Designing a minibinder against an Imm33 domain protein

How can a small helical protein grip a surface where many acidic side chains lie among methionines and aromatic rings? It must cover nonpolar groups without stranding charges away from water. The target posing this problem is an immunity protein Imm33 domain-containing protein from Bacteroidota.

Target sequence: MKKYLITDFEDLLDTGKTCMVTDKITVEGMKVGFMYREMPDDENDSGWRFMSGTEDENYMADPENTLVCDINVVANYDKAIIPMIKKPIGSEWERAEGQDYFRRLRD

Starting binder, 86 residues: MTVQEQIDLLLRQINDVIADIGELAQKPGSLNKPKAVLAQLKRELAAANYEEKKVLVEELKSLLIDLRFFRKVLQRAKRKRDAANN

Backbone model:
């Protein structure tokens, strides 16, 4: 049975938009290590996708290992993503090792 | 766009990403679970009324986003392998 670590969220962001995140973060408690923003699929989708950076092929092959949720949910797990949410569609970011900030990948 | 047109588009997009994953995947069976999810959604769509189809559109979107996420992980893995060979 899947057990999410946080069930009572602070209002850290009020975007009203959804994202996708892996359970490495929401169940195993890892920080966001890689994030990217793709074209939103609808008006409710922010386009943000979050992962720990440790996900391998076997892990990603199981759709149950991911969650669609409000961005505020991910912010509660990792506040470092808060200043990133307005970065442009198409951008990719990797957490600087041991830090609370991200470096842009590819131009 | 009608609900049915959205469904048709989403199914085409899902199939395209599945094909990309099939090209990138390094392990046998990586598509077994995604394809099972897709097959179940297709069965539900065949029996669905209009309101149920609207709900299933959202499930198809979620599957599509997840598959693109899977493809991204595989693409990153490939880039790292290619860089190591240079």
């Amino acid at each position: 049975m899947k057990k999410y670590l946080i069930t009572d969220f602070e209002d850290l962001l009020d975007t009203g938009k959804t994202c996708m995140v892996t359970d490495k973060i929401t169940v195993e408690g890892m920080k966001v290590g890689f994030m990217y923003r793709e074209m939103p699929d609808d008006e409710n989708d922010s386009g943000w996708r979050f992962m720990s950076g440790t996900e391998d092929e076997n892990y990603m092959a199981d759709p149950e290992n991911t969650l669609v949720c409000d961005i505020n949910v991910v912010a509660n797990y990792d506040k470092a993503i808060i200043p990133m949410i307005k970065k442009p569609i198409g951008s990719e970011w990797e957490r600087a090792e041991g830090q609370d900030y991200f470096r842009r990948l590819r131009d | 766009m009608t609900v049915q047109e959205q469904i048709d588009l989403l199914l085409r997009q899902i199939n395209d990403v599945i094909a990309d994953i099939g090209e990138l995947a390094q392990k046998p069976g990586s598509l077994n679970k995604p394809k099972a999810v897709l097959a179940q959604l297709k069965r539900e769509l065949a029996a669905a009324n209009y309101e149920e189809k609207k709900v299933l559109v959202e499930e198809l979107k979620s599957l599509l986003i997840d598959l693109r996420f899977f493809r991204k992980v595989l693409q990153r893995a490939k880039r790292k392998r290619d860089a190591a060979n240079n």

All structures and effects here come from comparing computed predictions, not from measurements. Each mutant is made from, and judged against, the incumbent, the best design so far. Residues belong to the binder unless marked as the target's.

1. What does S30→Y/L74→N do to the starting design? Result: predicted binding is greatly reduced. Originally, S30 in helix 2 hydrogen-bonds to target E57, and L74 in helix 3 rests against the same glutamate. The mutant cannot be placed reliably, so disruption of that grip is only a plausible explanation.

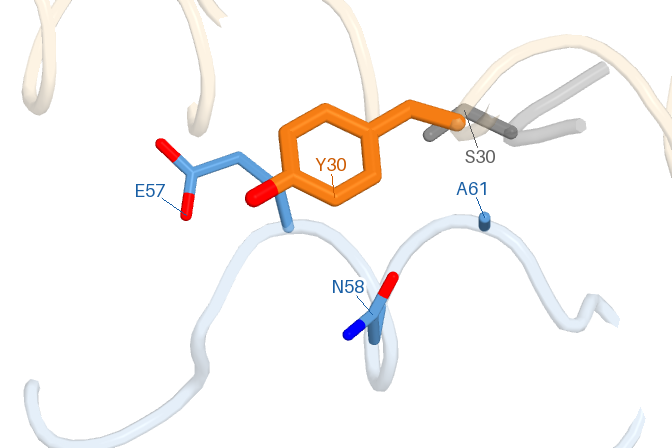
S30→Y with target E57, N58 and A61, showing the old side chain in gray, the new in orange and target residues in blue. Dashes in these pictures mark polar contacts in a single prediction; a bond that most other predictions lack is treated as absent in the text.

2. How does Q26→H/L74→R fare? Result: predicted binding is reduced. R74 gains a salt bridge to target E57, but loop residues 26 and 27 both lose their backbone hydrogen bonds to it. The new charge pair apparently cannot make up for the released loop.

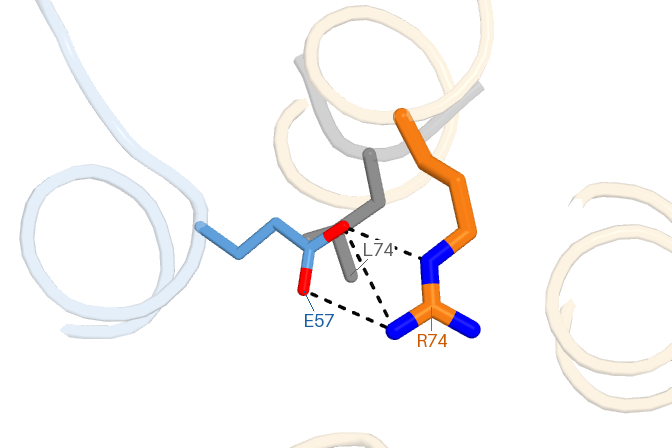
L74→R beside target E57.

3. What follows from R68→K/F70→G, both in helix 3? Result: a large reduction in predicted binding. Lysine keeps the charge but not arginine's salt bridges to target E38 and D41, while glycine gives up the ring's packing against target E57, M60 and A61. The loop's hydrogen bonds also disappear. Either mutation could be responsible.

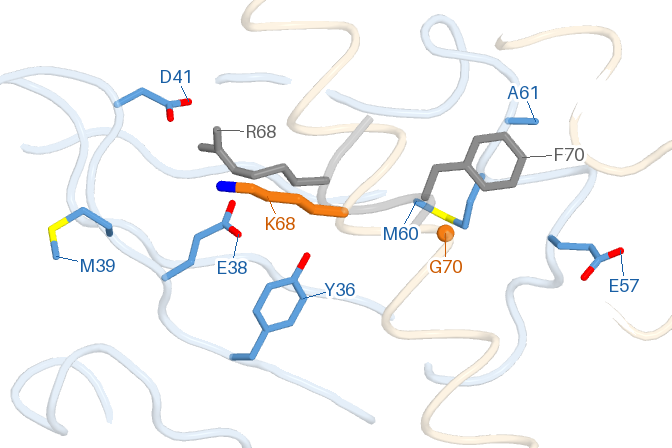
R68→K/F70→G with target E38, D41, E57, M60 and A61.

4. What is the effect of E58→Y/R68→W? Result: predicted binding is sharply reduced. Y58 removes a negative charge near target D42, but W68 only grazes the surface and forfeits both salt bridges. K61 loses its bridge too. Together with mutant 3, this suggests that the acidic patch favors arginine at 68.

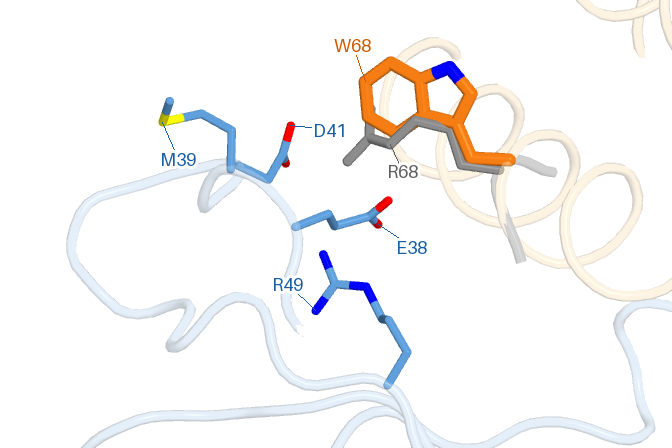
R68→W with target E38, D41 and R49.

5. How does I65→R/F69→A, in helix 3, compare? Result: predicted binding is greatly improved, and this mutant becomes the incumbent. R65 still lies against target M20 and R49. A69 gives up phenylalanine's extensive packing, while V73 gains contact with target E55 and D56. Removing bulk may let the helix settle better, though the two mutations are not separated here.

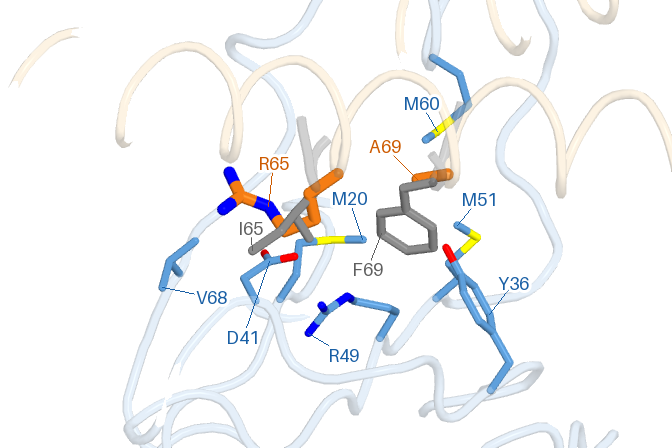
I65→R/F69→A with target M20, Y36, R49, M51 and M60.

6. What happens with K33→G/R76→L? Result: predicted binding is reduced. K33 in helix 2 had paired with target D62, and R76 in helix 3 with target E94. Leucine still touches target F34, but both salt bridges vanish, the likely cost on so acidic a surface.

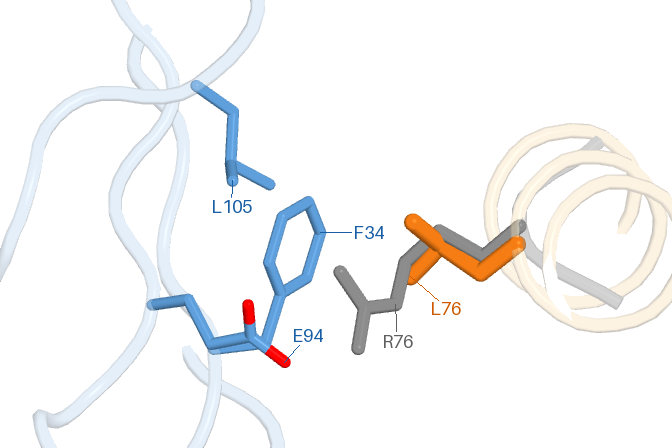
R76→L with target F34, E94 and L105.

7. Where does K72→I/R79→K lead? Result: to much reduced predicted binding. The binder sits differently on the target. Both original residues paired with target E92, whereas I72 makes only packing contacts and K79 pairs with target E94. The abandoned salt bridges may have helped orient helix 3.

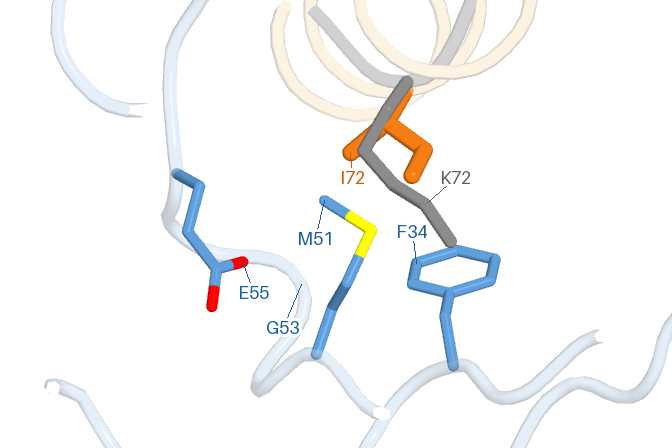
K72→I with target F34, M51, G53 and E55, the old binder superimposed on the new pose.

8. What does A25→K/E58→K do? Result: predicted binding is essentially unchanged, and the incumbent stays. Loop position 25 only brushes target E57 with either residue. K58 removes the like-charge approach to target D42 but finds no lasting partner, suggesting that both positions are peripheral.

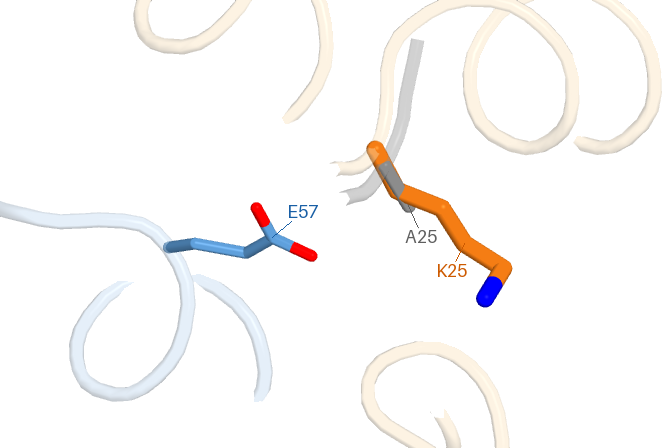
A25→K beside target E57.

9. How does R65→W/A69→D fare? Result: predicted binding stays about the same, and neither mutation is kept. Tryptophan covers more surface and hydrogen-bonds to target D41, while aspartate hydrogen-bonds to target Y36. The cost of drawing a carboxylate out of water beside target M51 may offset these gains.

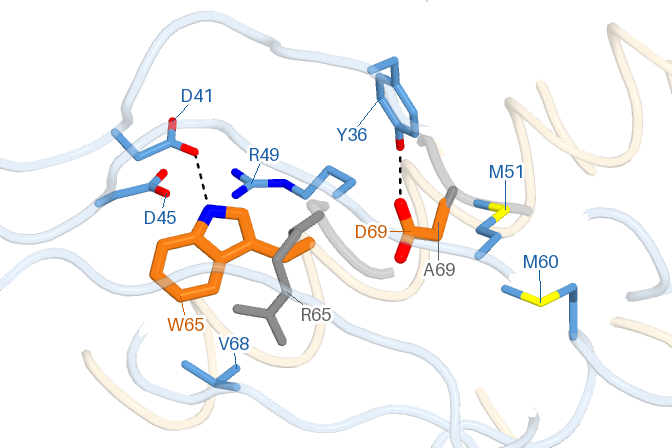
R65→W/A69→D with target Y36, D41, D45, R49 and M51.

10. What comes of S30→I/K72→H? Result: reduced predicted binding. Isoleucine still touches target E57 but lacks serine's hydrogen-bonding hydroxyl. Histidine, usually neutral, replaces the salt bridge to target E92 with a hydrogen bond and loses contact with target F34. Either loss could matter.

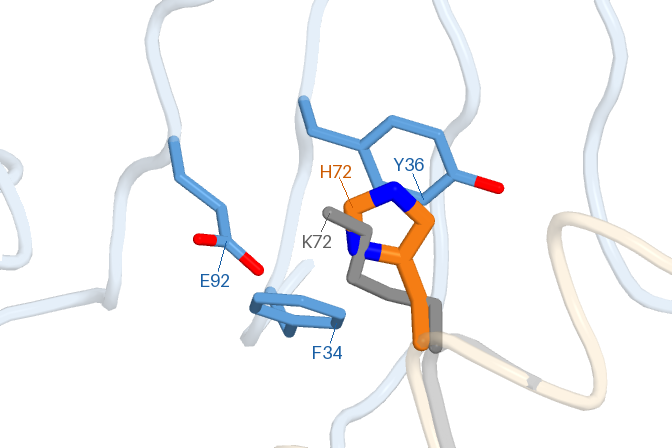
K72→H with target F34, Y36 and E92.

11. What about A25→G/E58→R? Result: predicted binding is effectively unchanged, so the incumbent remains. Glycine, like alanine, merely skims target E57, and R58 forms no steady contact. Again, relieving the apparent repulsion from target D42 seems to offer little.

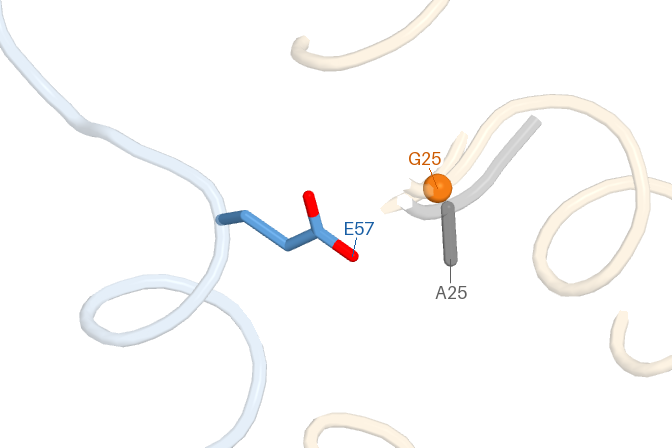
A25→G beside target E57.

12. How does K33→Y/V73→Y compare? Result: predicted binding is reduced. Y33 trades the salt bridge with target D62 for contact with target P63. Y73 hydrogen-bonds to the backbone of target E57 but leaves target M51, and D66 loses its hydrogen bond to target T66. The rings apparently displace more useful interactions than they supply.

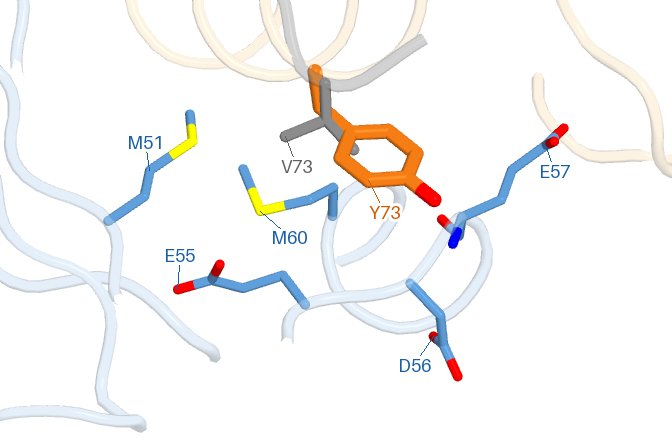
V73→Y with target M51, E55, D56, E57 and M60.

13. What follows from A69→I/L74→V? Result: a reduction in predicted binding. I69 presses against target M51 and M60, which alanine scarcely reached. V74 retains contact with target E57, but S30 loses its hold there. Extra bulk at 69 may shift the binder, although the shorter side chain at 74 could contribute.

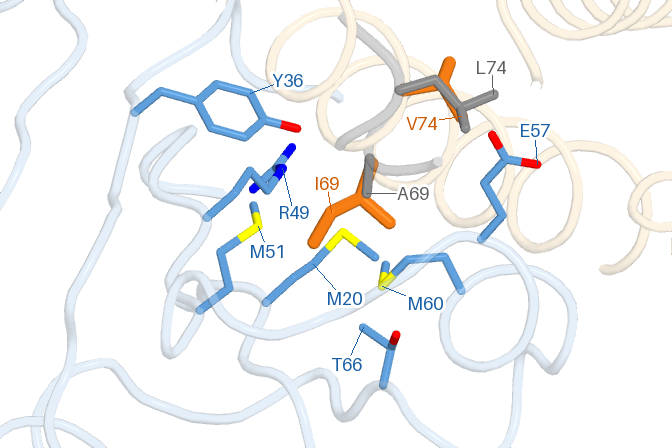
A69→I/L74→V with target M20, Y36, M51, E57 and M60.

14. What is the effect of D66→N/K72→W? Result: predicted binding is strongly reduced. N66 preserves the hydrogen bond to target T66. W72 adds packing against target M51 but offers target E92 a hydrogen bond instead of a salt bridge. Every replacement of K72 has accompanied a decline, suggesting that its charge matters, though none was made alone.

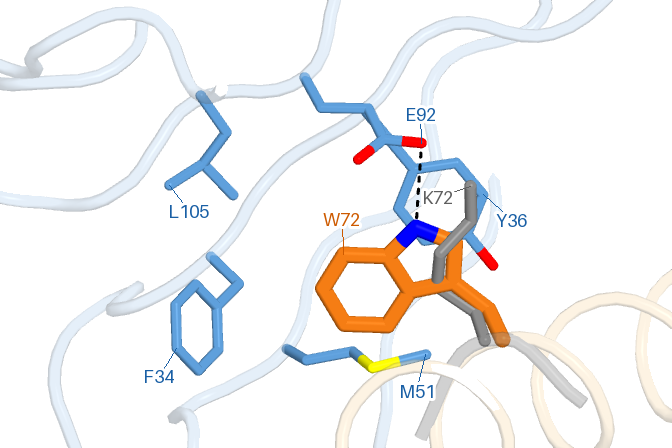
K72→W with target F34, Y36, M51 and E92.

15. What happens with V17→T/A69→F? Result: predicted binding is reduced. Position 17 in helix 1 has no steady target contact either way. F69 regains broad packing, including target M20, Y36 and M51, but R65 leaves target R49 and D66 loses its hydrogen bond. This fits crowding at 69, although T17 might affect the binder's own fold.

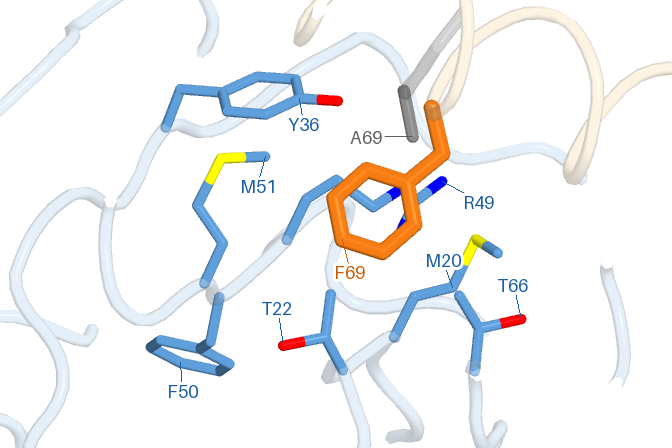
A69→F with target M20, Y36, R49, M51 and T66.

16. How does R65→I/D66→Y fare? Result: predicted binding is improved, making this the incumbent. Isoleucine touches target M20 and R49, as arginine did. Y66 exchanges the hydrogen bond to target T66 for one to the backbone of target M60, and lies against target M60, D62 and P63. K61 also regains its salt bridge. A neutral ring plausibly suits this partly acidic patch better than aspartate, but its contribution is not isolated.

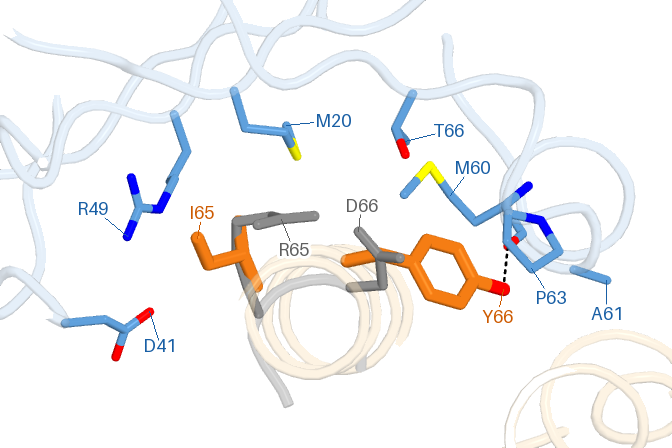
R65→I/D66→Y with target M20, R49, M60, P63 and T66.

17. What does K61→G/L74→V do? Result: predicted binding is about unchanged, and neither mutation is carried forward. Glycine loses the salt bridge to target D42, valine maintains contact with target E57, and Y66 gains a hydrogen bond to the backbone of target A61. The lost bridge seems either minor or compensated.

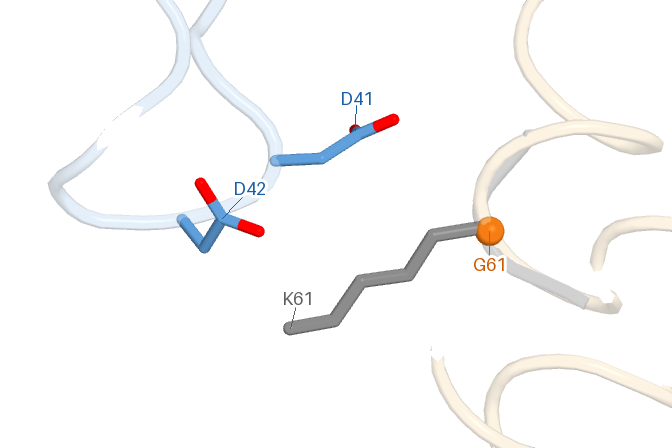
K61→G with target D41 and D42.

18. What comes of K27→Q/E58→H? Result: no appreciable change in predicted binding, so the incumbent stands. Q27 loses contact with target N58 but keeps the backbone hydrogen bond to target E57, which evidently does not require lysine. H58 only brushes target D42.

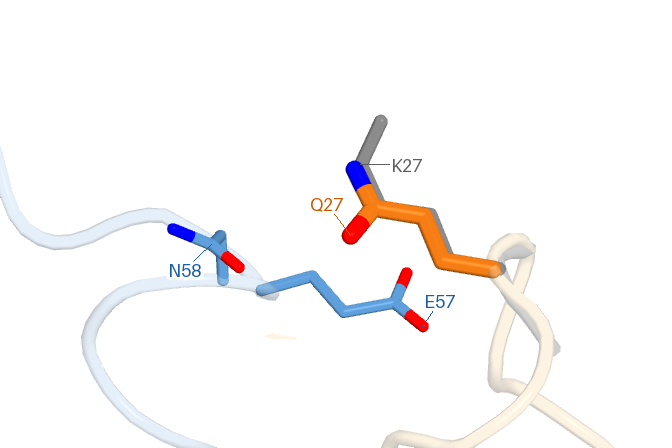
K27→Q with target E57 and N58.

The best design overall is mutant 16. It differs from the start by D66→Y/F69→A, with greatly improved predicted binding.

Final sequence: MTVQEQIDLLLRQINDVIADIGELAQKPGSLNKPKAVLAQLKRELAAANYEEKKVLVEELKSLLIYLRAFRKVLQRAKRKRDAANN

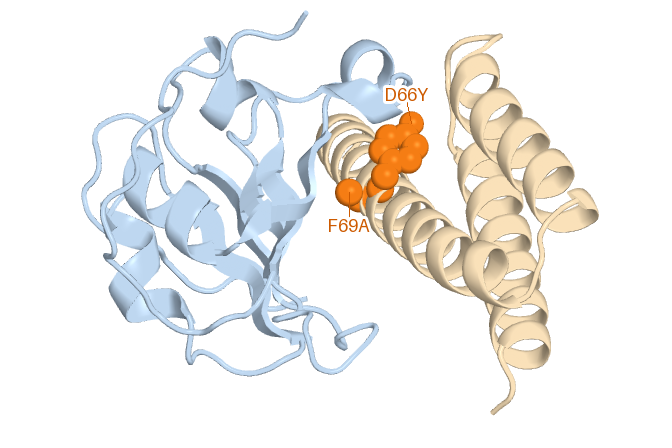
The final complex, with the target pale blue, the binder pale orange and the side chains changed by D66→Y/F69→A as orange spheres.

What does this target want from a binder? The predictions favor an interface carried by helix 3, with positive charges at particular sites: R68 for target E38 and D41, K72 for target E92, and R76 for target E94. Around the target's methionines they favor small alanine at 69, tyrosine at 66, and nonpolar I65, F70 and V73. Outside that helix, K33 pairs with target D62, while S30 and the backbone at 26 and 27 hold target E57.

Because mutations came in pairs, these individual preferences are inferences. Positions 25 and 58 look permissive, and 65 accepts varied side chains. The predictions argue against bulky hydrophobic residues at 69, replacing R68 or K72, and loosening the hydrogen bonds to target E57, even when a mutation adds contacts elsewhere.